Student: The target is an ArsR family DNA-binding transcriptional regulator from Actinomadura: MPDQATSSSLPEPELRCGAVVEPPSEKLREFLRGLASEQRQQMLELFAGGVELTVGTVAERLGVGQSNASQQLAVLRRGGLLTSRKDGKQVRYRVDTRSVERSLTELQAYLRTCCPPQDDNAADA

The starting binder is this nanobody, numbered sequentially: EVQLVESGGGLVQAGGSLGLSCSASGLDIKSNLMGWYRQAPGKQREFVARILIGGGTVYADTVKGRFTISRDNAKNTVYLQMNSLKPEDTAVYYCSSEGLLGKTYWGQGTLVTVSS

Predicted starting complex, target first:
Amino acid sequence: MPDQATSSSLPEPELRCGAVVEPPSEKLREFLRGLASEQRQQMLELFAGGVELTVGTVAERLGVGQSNASQQLAVLRRGGLLTSRKDGKQVRYRVDTRSVERSLTELQAYLRTCCPPQDDNAADA
Amino acid sequence: EVQLVESGGGLVQAGGSLGLSCSASGLDIKSNLMGWYRQAPGKQREFVARILIGGGTVYADTVKGRFTISRDNAKNTVYLQMNSLKPEDTAVYYCSSEGLLGKTYWGQGTLVTVSS
């Protein structure tokens, strides 16, 4: 039995166009769905600098209702963009840095398996 | 190297106005989340204002309607116009460039004192 199959369980993301491409994971799809709204993009930007915000503060800053803010924050949490913790009577949200980094890595790998970037400047030398 | 340099602080009478500037180098302000924070003696640094990537602005409730954040992308400079100043606005004001995942940069701060 060749060892190539046992020692290399996953291919590197350096595959070229035309290779078999796996569809994005459910986790990656939820991440992209979380980012696909202008309102959620503005909401996410409130969390810059690693701050924790309550639903009330998010609603206040964006000028939206608390129910709408709560629903949109839940979409961001499901997408792994935010995480939350209970703080007494309130829920506080913050950027889920580790989850975002994982999703960015998966997205990059997915896109590179289809059409990896060309190494162009060396071709002119 | 990223540098943020605030200017325009000083002493002003209550009810007056003051404009702050933040000159940025080493980063492009139009591609970053630029903002202002302040810290009064004995208090934690608190959010004042931010420009979102798409150009929208957000404010702390305590300054809404009195303060205006703006930017001049050609000069790579962010501004904070402060009107109807109150003694409780007395603080060191800091310019910031904040990332969702990246490093946060702070300026040195500029002191604003509002006398009654």

Tutor: All structures and binding outcomes here are computed predictions, not measurements.

Student: If the binder carries Leu100Ile and Thr104Ser, does its predicted binding get stronger?

Tutor: Yes, it gets stronger in the prediction, and this becomes the working design. In the binder's CDR3 loop, Leu100 rests against target Leu44 and Ala48. Ile100 keeps Leu44 and trades Ala48 for Glu45 and Val95. Isoleucine branches closer to the backbone, which may suit this largely nonpolar patch. Binder position 104 only grazes target Gly49 before and after, though neither mutation is tested alone.

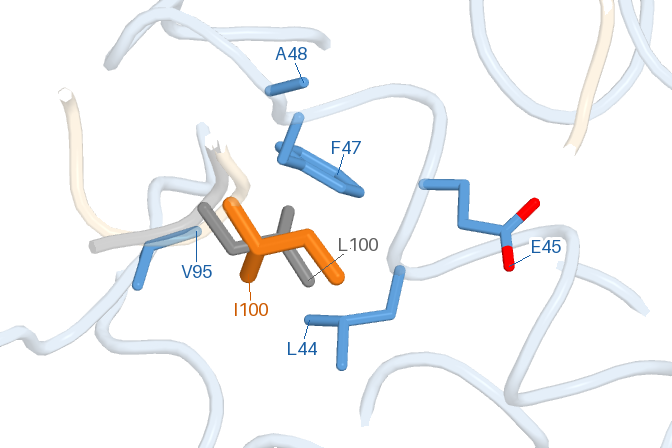
Binder Leu100Ile near target Leu44, Glu45, Ala48 and Val95, with the old side chain gray, the new one orange and target residues blue. Each close-up shows one of several predicted models, with close polar atoms joined by dashes; the discussion ignores those that don't recur across predictions.

Student: Before I put Glu98Asp and Leu101Ile on the order sheet, do they hurt binding?

Tutor: No, they are predicted to help, and both join the working design. These CDR3 positions keep their partners: Asp98 lies against target Ala48 and Gly49, and Ile101 against target Thr97 and Val100. What is new is a hydrogen bond from Arg50, in the binder's CDR2, to the backbone of target Ala48. The shorter acid or the reshaped hydrophobic side chain may let the binder settle more snugly.

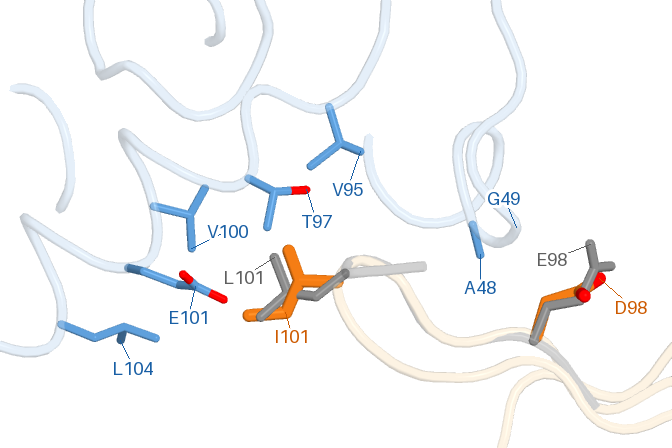
Binder Glu98Asp and Leu101Ile near target Ala48, Gly49, Thr97 and Val100.

Student: Does the variant with Leu52Asn and Ile100Thr enhance binding?

Tutor: No, it greatly reduces predicted binding, and no reliable arrangement of the complex emerges. In the working design, Leu52 of CDR2 leans on target Gln42 and Glu45, while Ile100 meets target Leu44, Glu45 and Val95. Both replacements are more polar, so lost hydrophobic packing is a plausible cause. Even glutamine and glutamate have carbon stems that a leucine can cover.

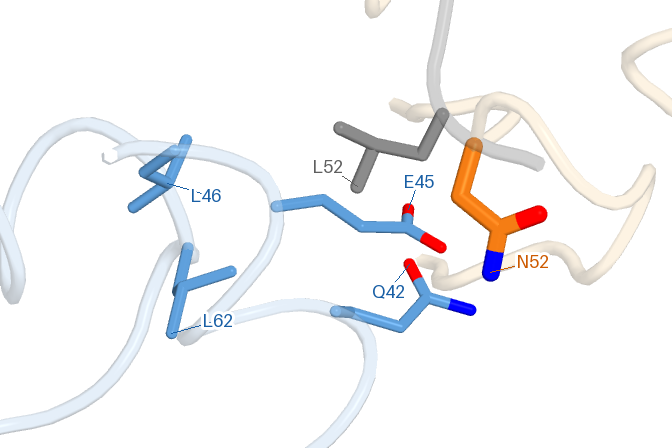
Binder Leu52Asn near target Gln42, Glu45 and Leu46.

Student: Does a design with Val58Phe and Asp98Asn bind more tightly than the working design?

Tutor: No, modelled binding is far weaker, again without a trustworthy structure. Val58 in CDR2 normally sits against target Leu46 and Arg61, where a phenyl ring may be too bulky. Asn98 keeps roughly the shape of aspartate but removes the charge beside target Ala48 and Gly49. Either could be responsible.

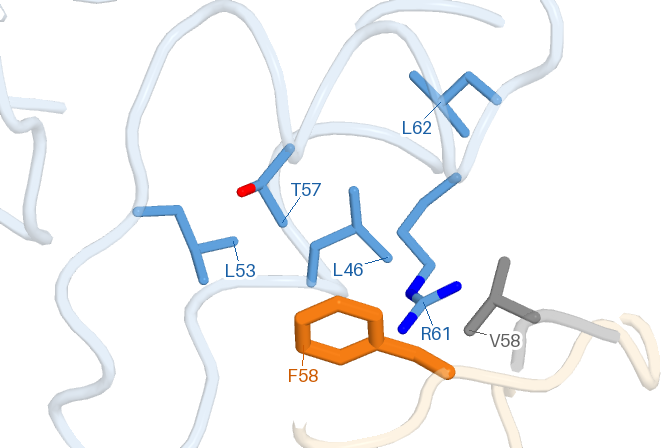
Binder Val58Phe near target Leu46, Arg61 and Leu62.

Student: Are Val58Ile and Ile101Val likely to hurt the interaction?

Tutor: Yes, they are predicted to hurt it. Binder Ile58 keeps target Leu46 but loses Arg61, despite being larger than valine. Binder Val101 still touches target Thr97 and Val100, with one carbon fewer to offer. The loss suggests that at least one of these sites is sensitive to exact size.

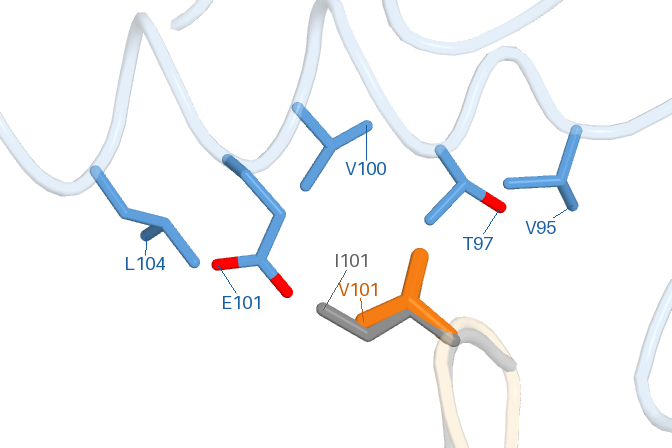
Binder Ile101Val near target Thr97, Val100 and Glu101.

Student: What is the net effect of giving the working design Asp98Tyr and Gly99Arg?

Tutor: A large net loss in predicted binding. Binder Tyr98 still lies against target Ala48 and Gly49. However, binder Gly99 forms a backbone-to-backbone hydrogen bond with Gly49, whereas Arg99 lacks it and only brushes those target residues. Two bulky side chains may keep CDR3 from approaching this target loop properly.

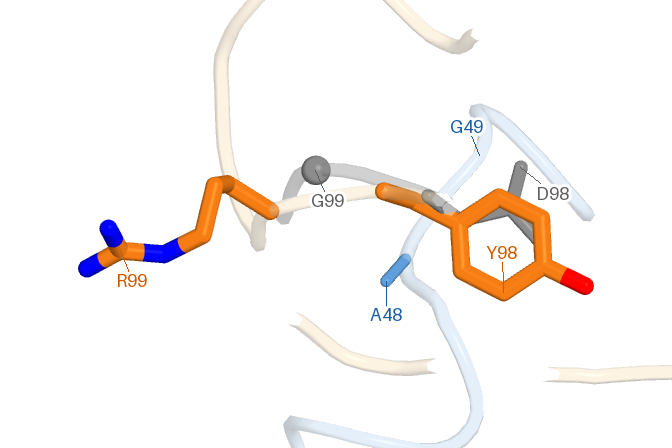
Binder Asp98Tyr and Gly99Arg near target Ala48 and Gly49.

Student: If the binder carries Ile53His and Ile100Trp, does binding get stronger?

Tutor: No, it is expected to weaken sharply. In CDR2, His53 preserves both the packing and the backbone hydrogen bond that Ile53 has with target Glu45. Binder Trp100 keeps target Leu44 and Val95, gives up Glu45, and reaches Ala48 and Leu81. Meanwhile, binder Ile101 loses target Thr97. The big ring may gain its reach by displacing its neighbour, although the histidine could also contribute.

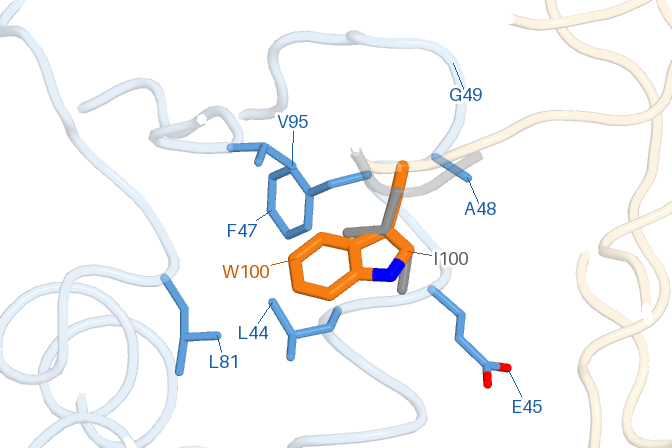
Binder Ile100Trp near target Leu44, Glu45, Ala48, Leu81 and Val95.

Student: Before I order Leu52Asn with Ile101Thr, does that pair hurt binding?

Tutor: Yes, predicted binding suffers badly, and the binder finds no convincing placement. Thr101 puts a hydroxyl where isoleucine covers target Thr97 and Val100, and Asn52 removes the leucine against target Gln42 and Glu45. Both designs containing Asn52 fare this way, which casts suspicion on it, but each also makes a CDR3 isoleucine polar.

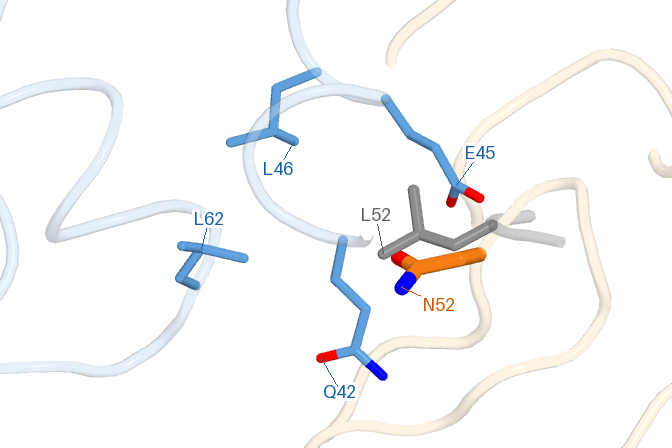
Binder Leu52Asn near target Gln42, Glu45 and Leu46.

Student: Does the variant with Gly56Ile and Gly99Ala enhance binding?

Tutor: Yes, it enhances predicted binding, and the working design takes on both mutations. In CDR2, Gly56 has no consistent contact, while Ile56 lightly touches target Gln42. Binder Ala99 keeps the backbone hydrogen bond to target Gly49 that is missing with arginine, so a methyl group seems to fit. Replacing glycines can also stiffen loops, which might help, but the contacts alone explain little of the gain.

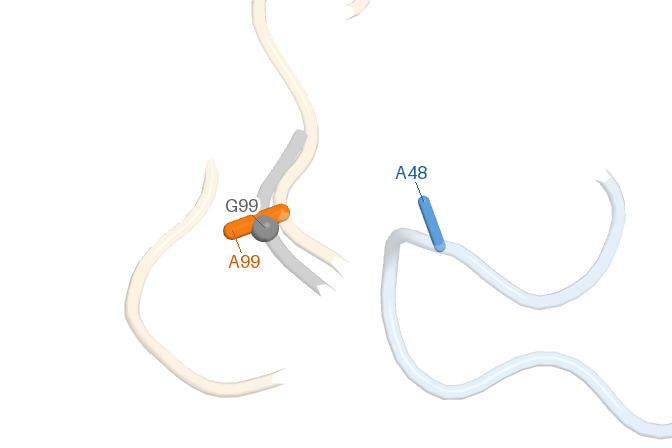
Binder Gly99Ala beside target Ala48.

Student: With Ile29Val and Gly54Ser, does the binder hold on more tightly than the working design?

Tutor: No, computed binding is essentially unchanged, so neither is kept. Position 29 in CDR1 makes no lasting target contact with either side chain. Ser54 in CDR2 just skims target Gln42, where glycine has no regular partner. Both appear to lie outside the core of the interface.

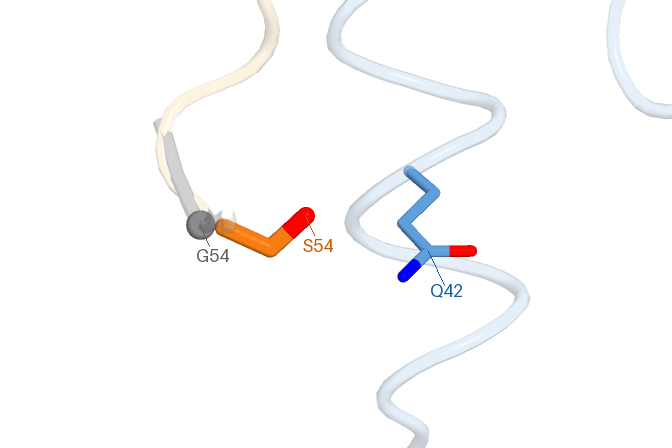
Binder Gly54Ser beside target Gln42.

Student: Are Leu33Ile and Val58Gln likely to hurt the interaction?

Tutor: Yes, they likely hurt it a great deal. Ile33 in CDR1 still meets target Glu45, as leucine does, and binder Gln58 still meets target Leu46 and Arg61. The losses lie elsewhere. Binder Leu52 leaves target Gln42, and in the binder's framework, Asp61 loses its contact with target Glu60 and Lys64 its hydrogen bond to that residue's backbone. The longer, polar glutamine or the differently branched isoleucine may shift the whole binder.

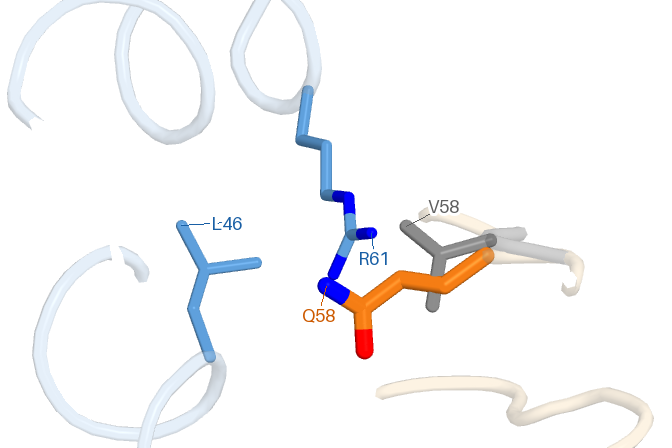
Binder Val58Gln near target Leu46 and Arg61, with the old binder laid onto the new pose.

Student: What is the net effect of altering the working design with Leu33Phe and Ser104Asn?

Tutor: A large predicted loss, with no dependable structure to inspect. Binder Leu33 normally rests on target Glu45, and an aromatic ring could crowd that spot. Binder Ser104 hardly reaches target Gly49, which makes it the less obvious suspect, though asparagine might disturb CDR3.

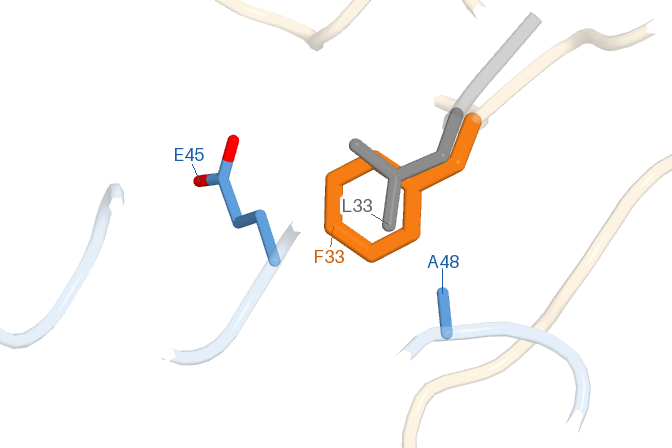
Binder Leu33Phe near target Glu45 and Ala48.

Student: If the binder carries Asp98Ile and Ile101Leu, does binding get stronger?

Tutor: No, it becomes much weaker in the prediction. Binder Ile98 keeps target Ala48 but loses Gly49, while binder Leu101 retains target Thr97 and Val100. Binder Arg50 also loses its hydrogen bond to the Ala48 backbone, the one that appears when Asp98 and Ile101 arrive together. That ties the bond to this pair without showing which member supports it.

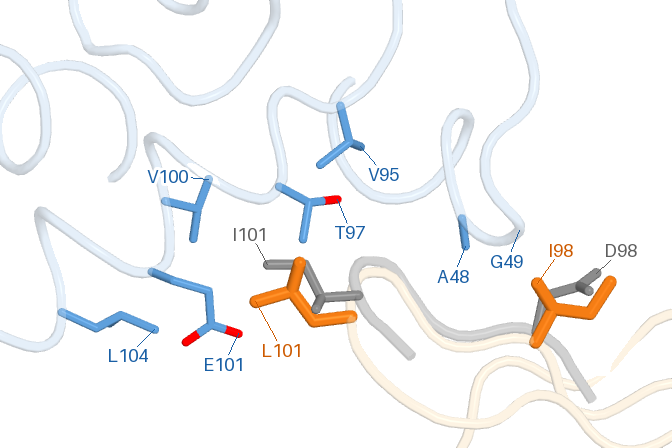
Binder Asp98Ile and Ile101Leu near target Ala48, Gly49, Thr97 and Val100.

Student: Before Arg50Phe and Ile53His go on the order sheet, do they hurt binding?

Tutor: Yes, predicted binding suffers severely, and no credible complex forms. Binder Arg50 hydrogen bonds to the backbone of target Glu45, Leu46 and Ala48, where a helix ends and a loop begins. Helix ends like this expose carbonyl oxygens that suit arginine, and a phenylalanine side chain cannot donate to them. That is a likely cause, but His53, replacing the isoleucine against target Glu45, also appears in another much weaker prediction.

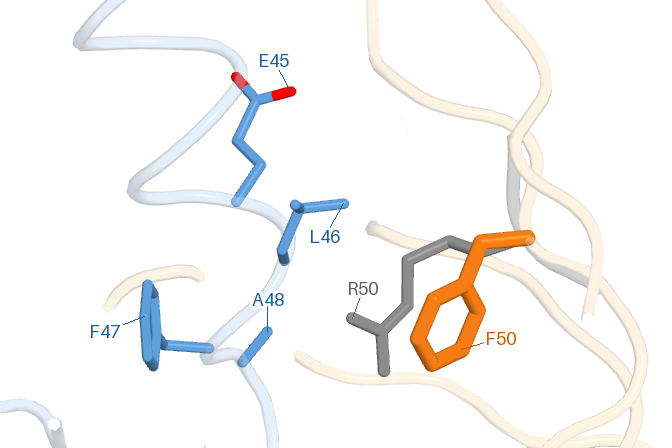
Binder Arg50Phe near target Glu45, Leu46 and Ala48, with the variant laid onto the earlier design's pose.

Student: Does the variant with Leu33Phe and Ile100Leu enhance binding?

Tutor: No, it strongly reduces predicted binding. Binder Phe33 keeps target Glu45 and adds Ala48. Binder Leu100 returns to its original partners, target Leu44 and Ala48, giving up Glu45 and Val95. This fits a preference for isoleucine at 100, but both designs with Phe33 do poorly, so the ring may share the blame.

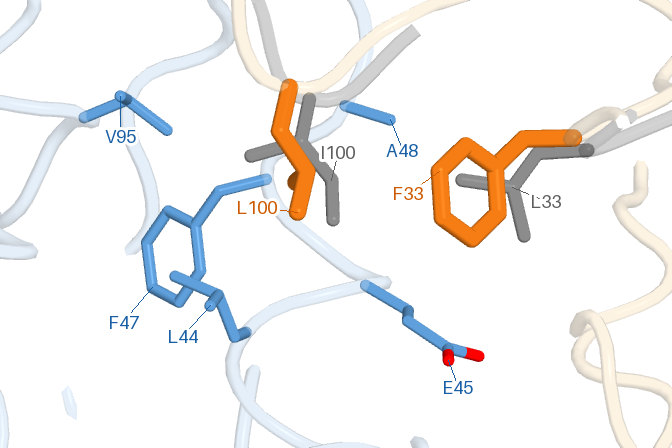
Binder Leu33Phe and Ile100Leu near target Leu44, Glu45, Ala48 and Val95.

Student: Which design comes out best overall?

Tutor: The one carrying Gly56Ile, Glu98Asp, Gly99Ala, Leu100Ile, Leu101Ile and Thr104Ser. It is predicted to bind far better than the starting nanobody, and its interface is modelled with confidence.

Its sequence is: EVQLVESGGGLVQAGGSLGLSCSASGLDIKSNLMGWYRQAPGKQREFVARILIGGITVYADTVKGRFTISRDNAKNTVYLQMNSLKPEDTAVYYCSSDAIIGKSYWGQGTLVTVSS

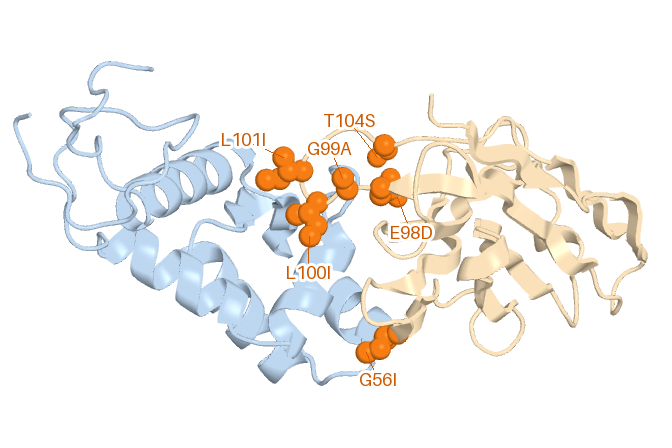
The whole final complex, with the target pale blue, the binder pale orange and side chains that differ from the start as orange spheres.

Student: What does this target want from a binder?

Tutor: The predictions favor hydrogen bonds to the target's backbone from Glu45 to Gly49, surrounded by closely fitted aliphatic side chains. Binder Arg50 and the backbone at binder positions 53 and 99 supply those bonds. In CDR3, the favored combination is a short acid at 98, a small residue such as alanine at 99, and isoleucines at 100 and 101, facing target Leu44 and Val95, and Thr97 and Val100, respectively.

Binder Leu33, Leu52 and Ile53 cover target Glu45, and binder Val58 fits against target Leu46 and Arg61. From the framework, Phe47 meets target Arg61 and Lys64 bonds to the backbone of target Glu60. Binder Ile56 and Ser104 accompany predicted gains but sit at the rim.

The predictions argue against large rings at binder positions 33, 58 and 100, polar replacements at 52, 58, 100 and 101, bulk at 99, and losing Arg50 or the acid at 98. Because the mutations come in pairs, these preferences are inferences, and they are firmer for the combinations than for any single residue.